Interviewer: The target is the DUF4279 domain-containing protein from Desulfobulbales, possibly just one domain of it.

Target sequence: MSCILRAWGKDFGIDEFMEHNELEVINTWYRGNPKLPTRPQGRNVESLGLSVELSAADFCELDKQVIEAIDFCKKNKTVLKRLASFEGVEGIVADFGVNIHPPGWASFCLPPELLMLLGELGISCEISVYPVDEEENDT

Starting minibinder: HNSSEEALIFLLKVAIKAIRKGKSIKEILNLIRHFVKGADDDGDDDDIREEIAEVYEELIELYKKMNQ

Co-folded model of the target and the binder:
Amino acid sequence: MSCILRAWGKDFGIDEFMEHNELEVINTWYRGNPKLPTRPQGRNVESLGLSVELSAADFCELDKQVIEAIDFCKKNKTVLKRLASFEGVEGIVADFGVNIHPPGWASFCLPPELLMLLGELGISCEISVYPVDEEENDT
Amino acid sequence: HNSSEEALIFLLKVAIKAIRKGKSIKEILNLIRHFVKGADDDGDDDDIREEIAEVYEELIELYKKMNQ
Repeated sequence: MSCILRAWGKDFGIDEFMEHNELEVINTWYRGNPKLPTRPQGRNVESLGLSVELSAADFCELDKQVIEAIDFCKKNKTVLKRLASFEGVEGIVADFGVNIHPPGWASFCLPPELLMLLGELGISCEISVYPVDEEENDT
Repeated sequence: HNSSEEALIFLLKVAIKAIRKGKSIKEILNLIRHFVKGADDDGDDDDIREEIAEVYEELIELYKKMNQ
């Protein structure tokens, strides 16, 4: 679960969208509900939205995430275009999760085919960077 | 439609797979953070981090039960 598509908006017509949806949605949220359903006293969400898994590759496998995301978006262009333009959608991103190993630096390369495809679909590209401690024991 | 229970089941499956691959606790917490991340996140939230740690502990206990 390394590349996740998210679409959201304060007035996103999520229930109407889902009536004709063929995407396998992995999460939904409704404005005013708790962010974590297991934590009803936690923070509430301020939008309606959904998420879809674009790649299950590892956070250390960005090249594989990109290949899988491209294939997914090509296969699902019609429904993704409908989602990106749906009533009340304020944003839609493809979010790539990657690791870094402090204190070092890292670089992440996004190829032209991905950038052109996401641009055509009106989907933003987001990179979420997660530090991994190098001194932790494996147990 | 996808209910809160279905989202937790998906997250549990992802976490179990990561445990079986030998991912560290930090890596599993990052998977949970990535799953729950949303447009209104500011990225540095101690309440969310604490809630994620508790979800991780619950998933580990469920994993132990599943392997009995």

Designer: The structures are computed, so every effect on binding is a prediction rather than a measurement.

Interviewer: In the binder, do histidine in place of Asn30, asparagine in place of Lys37, alanine in place of Ile48 and arginine in place of Glu54 strengthen predicted binding?

Designer: No, it gets far weaker, with no reliable docking. Lys37 loses its charge pairing with target Asp95 and Glu126, and Glu54 its pairing with target Arg39. Either could matter, but the changes come together.

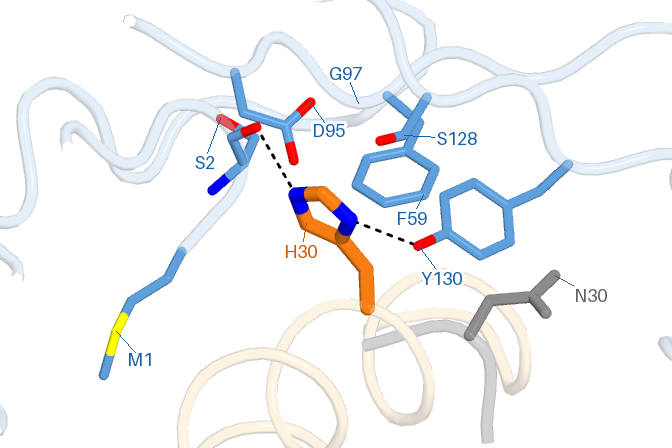
Histidine in place of Asn30 near target Phe59 and Tyr130, with the old side chain gray, the new one orange and target residues blue. Throughout, dashed lines are the polar contacts of just the one model drawn; the text counts only contacts that most of the models share.

Interviewer: True or false: with phenylalanine in place of His34, predicted binding is less tight than the starting design's.

Designer: False; it is roughly equal. On helix 2, histidine hydrogen-bonds to target Tyr130 and the Ser2 backbone. Phenylalanine gives up those bonds but packs more widely, reaching target Phe96 and Ser128, perhaps an even trade. The starting design remains the current lead.

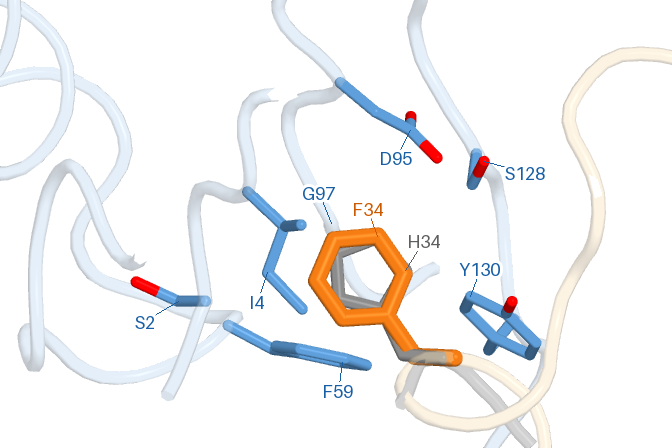
Phenylalanine in place of His34 among target Ile4, Phe59 and Tyr130.

Interviewer: Do leucine in place of Phe10, methionine in place of Glu27, and tryptophan in place of both Phe35 and Asp40 push affinity up or down?

Designer: Down, the prediction says. Leu10 loses phenylalanine's packing on target Met1 and only grazes Ile26, while Trp35 exchanges target Asn27 for Ile4. The binder also shifts, obscuring the cause.

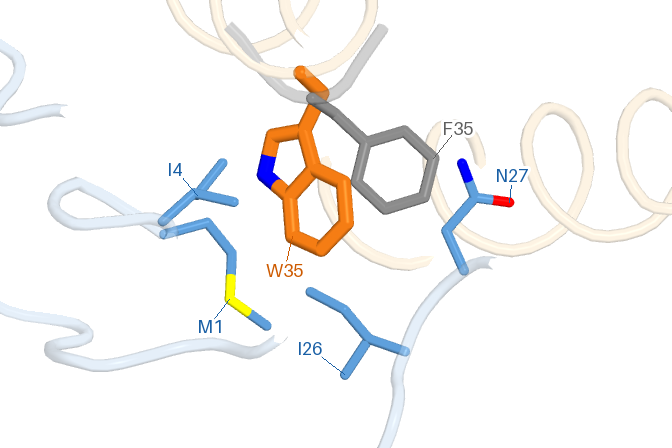
Tryptophan in place of Phe35 beside target Met1, Ile4, Ile26 and Asn27.

Interviewer: Do serine in place of Lys26, lysine in place of Arg33, arginine in place of Val36 and alanine in place of Glu51 strengthen binding?

Designer: No, predicted binding stays about the same. Binder positions 26 and 33 make only glancing contact either way. Positions 36 and 51 lose packing on target Leu36, possibly offset by binder Leu8 reaching target Pro37.

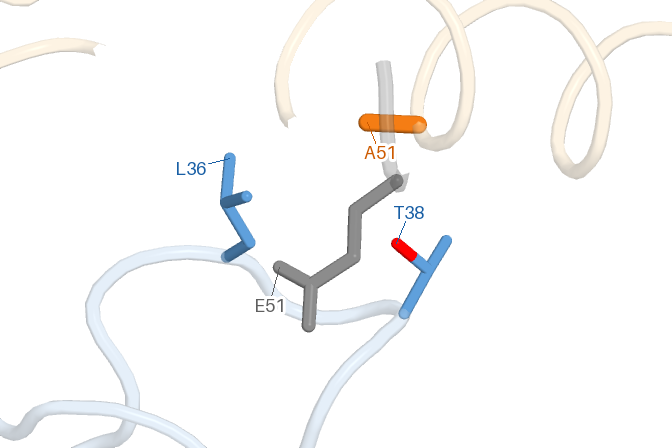
Alanine in place of Glu51 near target Leu36 and Thr38, with the old binder overlaid on the new pose.

Interviewer: True or false: asparagine in place of Ser24, leucine in place of Glu27, arginine in place of Gly38 and tryptophan in place of Ala39 loosen binding.

Designer: True, predicted binding is much looser, with no dependable pose. Gly38 and Ala39 are small loop residues by target Lys35 and Trp8, so bulk there may crowd the interface.

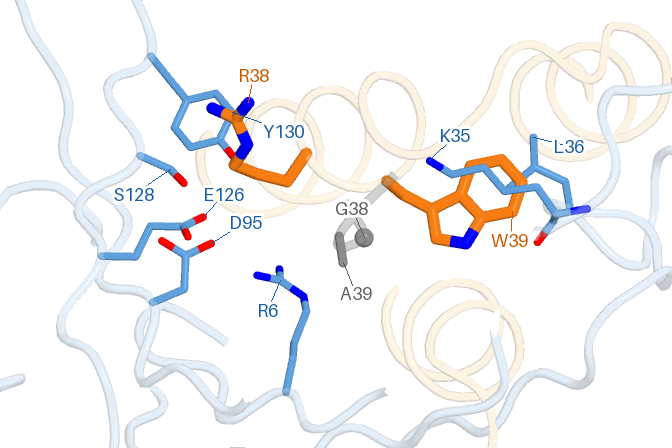
Arginine in place of Gly38 and tryptophan in place of Ala39, overlaid on the earlier pose near target Arg6 and Lys35.

Interviewer: What's your view of arginine in place of Glu6: affinity up or down?

Designer: Neither, in the prediction. This helix 1 glutamate has no lasting target contact, and arginine merely brushes target Val25 and Thr28, so reversing the charge probably has little to act on.

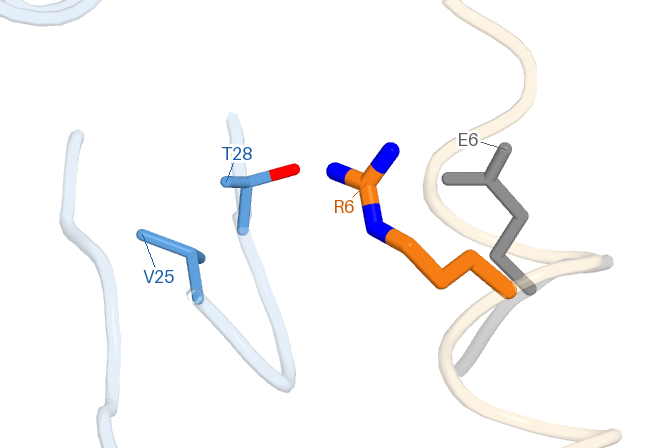
Arginine in place of Glu6 near target Val25 and Thr28.

Interviewer: Do methionine in place of Ser4, leucine in place of Phe10, asparagine in place of Lys26 and isoleucine in place of His34 strengthen binding?

Designer: No, predicted binding is far weaker, and the docking becomes uncertain. Branched isoleucine may fit poorly between target Phe59 and Tyr130, where both flat rings work, though the other changes could contribute.

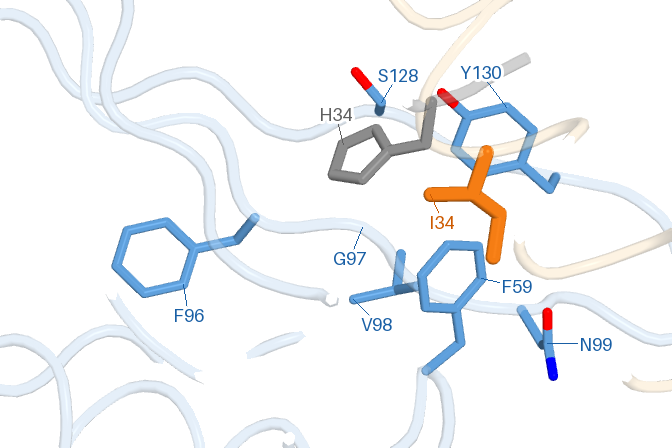
Isoleucine in place of His34, overlaid on the earlier pose near target Phe59 and Tyr130.

Interviewer: True or false: arginine in place of Lys26, leucine in place of Glu27, histidine in place of Phe35 and asparagine in place of Asp41 loosen binding.

Designer: True, it is predicted to bind less tightly. Arg26 gains salt bridges to target Asp133 and Glu136, but His35 leaves target Ile26 and Asn27, position 41 loses its bridge to target Lys35, and the binder moves.

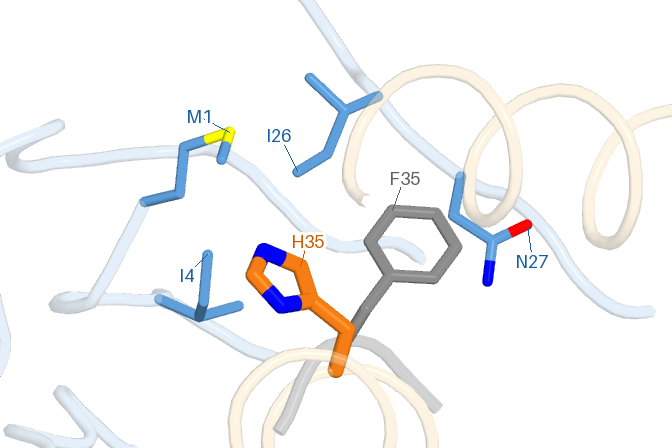
Histidine in place of Phe35 beside target Met1, Ile4, Ile26 and Asn27.

Interviewer: Which way does affinity go with asparagine in place of Phe10, valine in place of Ala15, phenylalanine in place of His34 and aspartate in place of Ala39?

Designer: Up, by prediction, and all four changes enter the current lead. Asp39 keeps alanine's packing on target Trp8 and adds a hydrogen bond to Ser47. Asn10 gives up packing on target Met1 and Ile26, while binder Ala7, Leu8 and Leu11 settle onto target Pro37. Val15 makes no stable contact. Phe34 again packs broadly but was neutral alone, so no single change earns the credit.

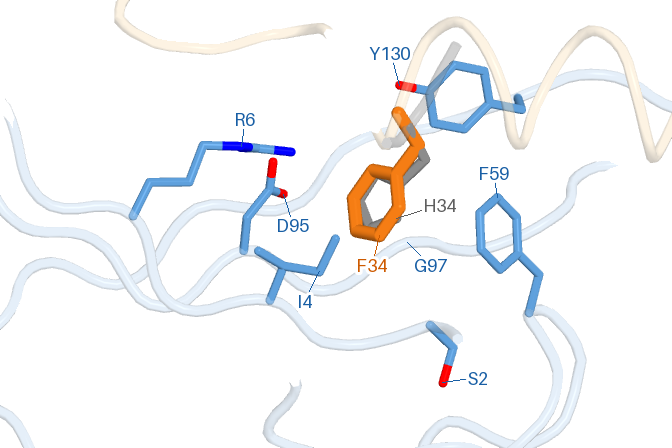
Phenylalanine in place of His34 among target Ser2, Phe59 and Tyr130.

Interviewer: Does isoleucine in place of Asn30 strengthen binding?

Designer: No, it is expected to stay about the same. Both pack on target Tyr130. Isoleucine trades a hydrogen bond to the target's Pro131 backbone for packing on Phe59, which seems to balance. Asn30 stays.

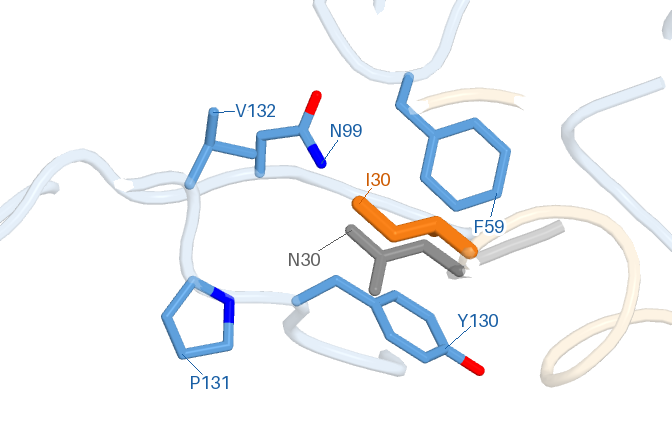
Isoleucine in place of Asn30 near target Phe59, Tyr130 and Pro131.

Interviewer: True or false: leucine in place of Phe35 binds less tightly than the current lead.

Designer: True, according to the prediction. Leucine keeps target Met1 and gains Ile4 but loses Ile26 and Asn27, and binder Ala7 and Leu11 leave target Pro37. Since the tryptophan and histidine variants also lose Asn27, phenylalanine's particular shape probably matters.

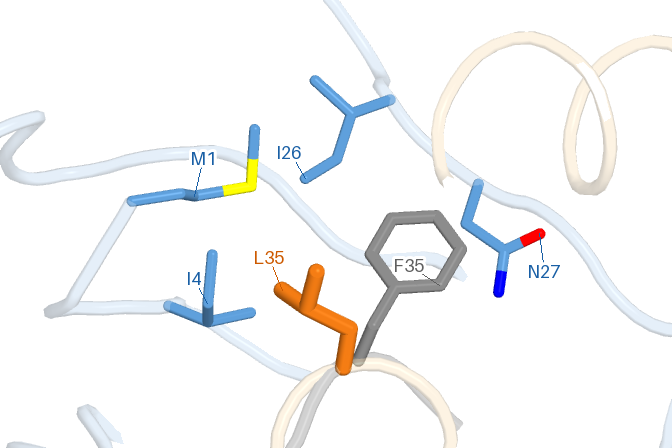
Leucine in place of Phe35 beside target Met1, Ile4, Ile26 and Asn27.

Interviewer: And asparagine in place of Leu31, up or down?

Designer: Sharply down in predicted affinity. This helix 2 leucine rests on target Met1 and Phe59, which asparagine hardly reaches, and contacts with target Pro37 and Thr38 also slip. A polar amide likely suits that greasy patch poorly.

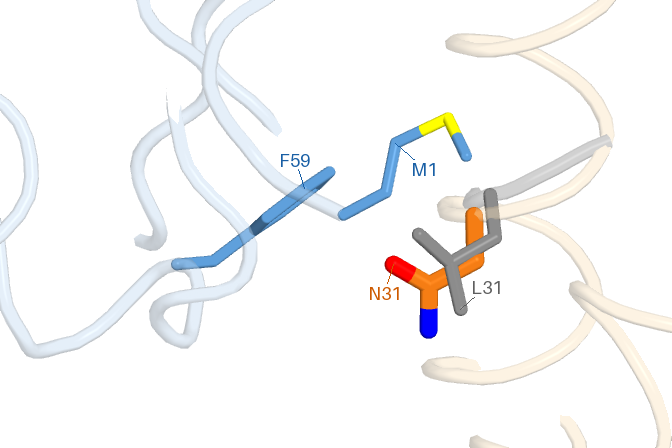
Asparagine in place of Leu31 near target Met1 and Phe59.

Interviewer: Does glycine in place of Asp40 strengthen binding?

Designer: Yes, predicted binding is stronger, and Gly40 joins the current lead. Aspartate's salt bridge to target Lys35 gives way to a hydrogen bond from the binder's backbone to that same residue. Glycine's flexibility may let the loop sit more comfortably.

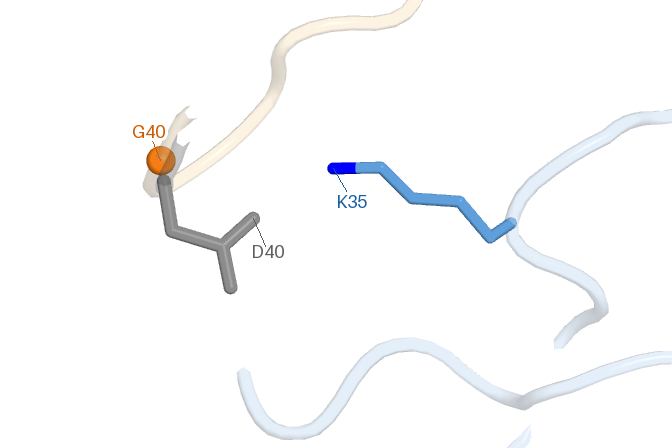
Glycine in place of Asp40 beside target Lys35.

Interviewer: True or false: valine in place of Leu8, glycine in place of Lys26, glutamate in place of Asp39 and glutamine in place of Glu58 loosen binding.

Designer: True, modelled binding is weaker. Val8 still touches target Pro37, and Glu39 still bonds to target Ser47. But Gly26 loses target Pro131, and neutral Gln58 loses the salt bridge to target Arg39. Either loss might contribute.

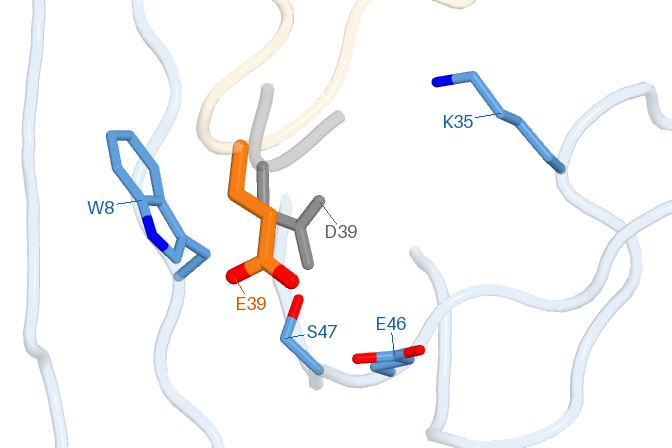
Glutamate in place of Asp39 near target Trp8 and Ser47.

Interviewer: Do asparagine in place of Ser24, glutamine in place of Asn30, lysine in place of Glu51 and tyrosine in place of Glu58 raise or lower affinity?

Designer: They lower predicted affinity greatly. Gln30 preserves asparagine's contacts, making helix 3 the likelier cause. Its glutamates pair with target Arg43 and Arg39, whereas Lys51 and Tyr58 hold on to nothing, and the binder shifts.

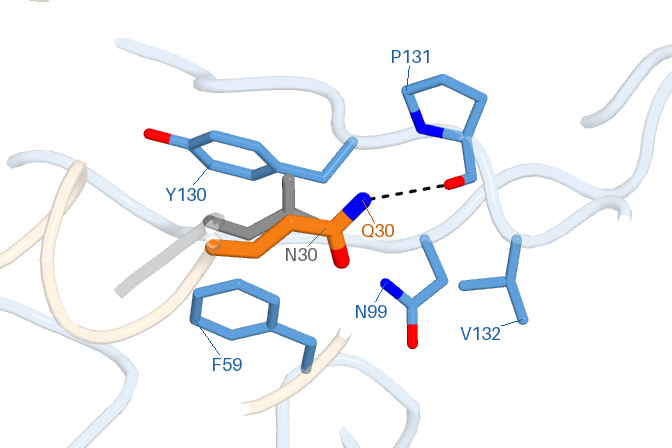
Glutamine in place of Asn30 near target Tyr130 and Pro131.

Interviewer: Do arginine in place of His1, methionine in place of Glu27, histidine in place of Phe35 and aspartate in place of Val36 strengthen binding?

Designer: No, computed binding gets far weaker. His35 abandons target Ile26 and Asn27, and Asp36 only skims target Leu36, where valine packs. Polar groups at these neighbouring hydrophobic positions plausibly outweigh Met27's new contact with target Val132.

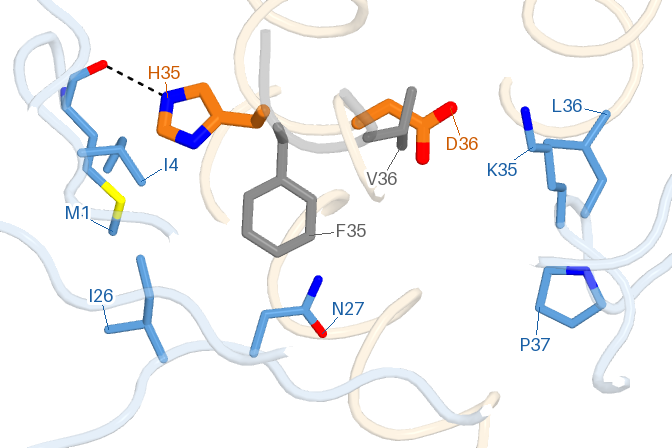
Histidine in place of Phe35 and aspartate in place of Val36 near target Met1, Ile26 and Leu36.

Interviewer: True or false: tyrosine in place of Leu8, Lys23 and Ser24, with phenylalanine in place of Asp39, loosens binding.

Designer: True, and the predicted drop is large. Tyr8 loses target Pro37, and Tyr23 makes a hydrogen bond to target Asp58 instead of a salt bridge. Phe39 leaves target Trp8 and Ser47 for a patch around Trp29, apparently without making up the losses.

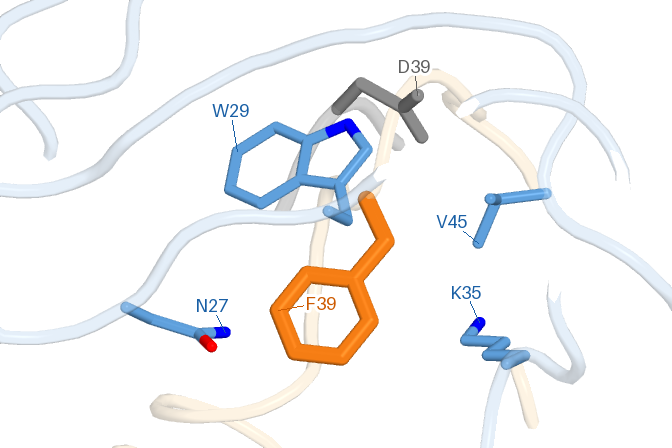
Phenylalanine in place of Asp39 near target Asn27, Trp29, Lys35 and Val45, with the old binder overlaid on the new pose.

Interviewer: Up or down for asparagine in place of His1, histidine in place of Phe34, alanine in place of Ile52 and aspartate in place of Glu54?

Designer: Far down, as modelled. Asn1 loses target Tyr30, and Asp54 keeps its salt bridge to target Arg39 but not its packing. His34 regains hydrogen bonds, while the binder's loop loses backbone bonds to target Lys35. These contacts don't fully explain so large a drop.

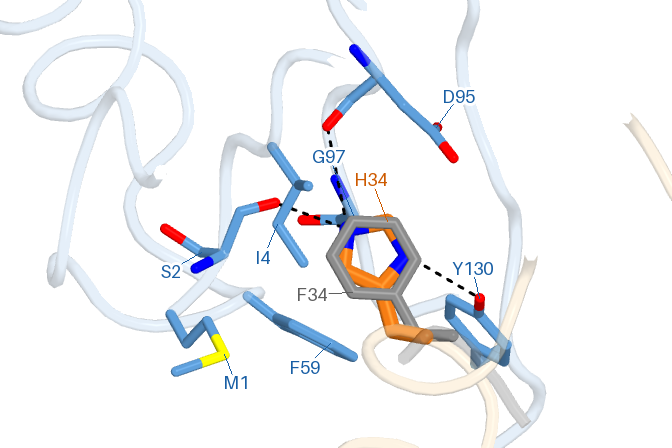
Histidine in place of Phe34 among target Ser2, Asp95, Gly97 and Tyr130.

Interviewer: Which design comes out best?

Designer: The one carrying Asn10, Val15, Phe34, Asp39 and Gly40. It is predicted to bind far better than the start, with a confidently modelled interface.

Final sequence: HNSSEEALINLLKVVIKAIRKGKSIKEILNLIRFFVKGDGDDGDDDDIREEIAEVYEELIELYKKMNQ

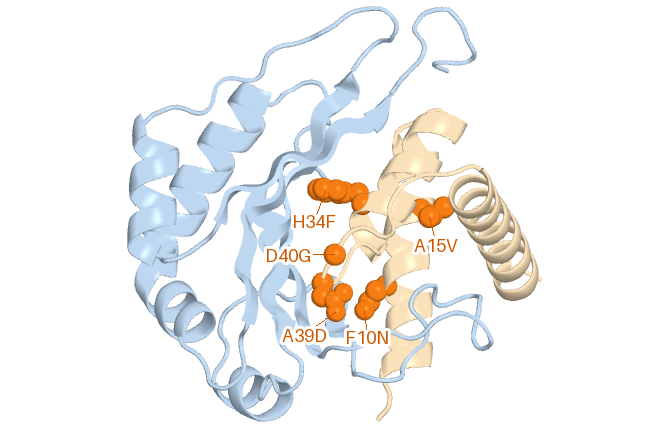
The whole final complex, with the target pale blue, the binder pale orange and side chains that differ from the start as orange spheres.

Interviewer: What does this target want from a binder?

Designer: The predictions favor a hydrophobic face on helix 2: Leu31 against target Phe59, Phe35 across target Met1, Ile26 and Asn27, and a flat ring at position 34 by target Tyr130. Position 30 accepts asparagine or isoleucine. In the loop they favor glycine at 40, beside target Lys35.

Other features of the best design are supported only by grouped changes: Lys37 pairing with target Asp95 and Glu126, Asp39 bonding to target Ser47, helix 1 packing on target Pro37, and Glu51, Glu54 and Glu58 facing target Arg39 and Arg43.

The predictions argue against a polar residue at 31 or replacing Phe35 and, less certainly, against bulky residues at 38 and 39 or positive charges facing those target arginines.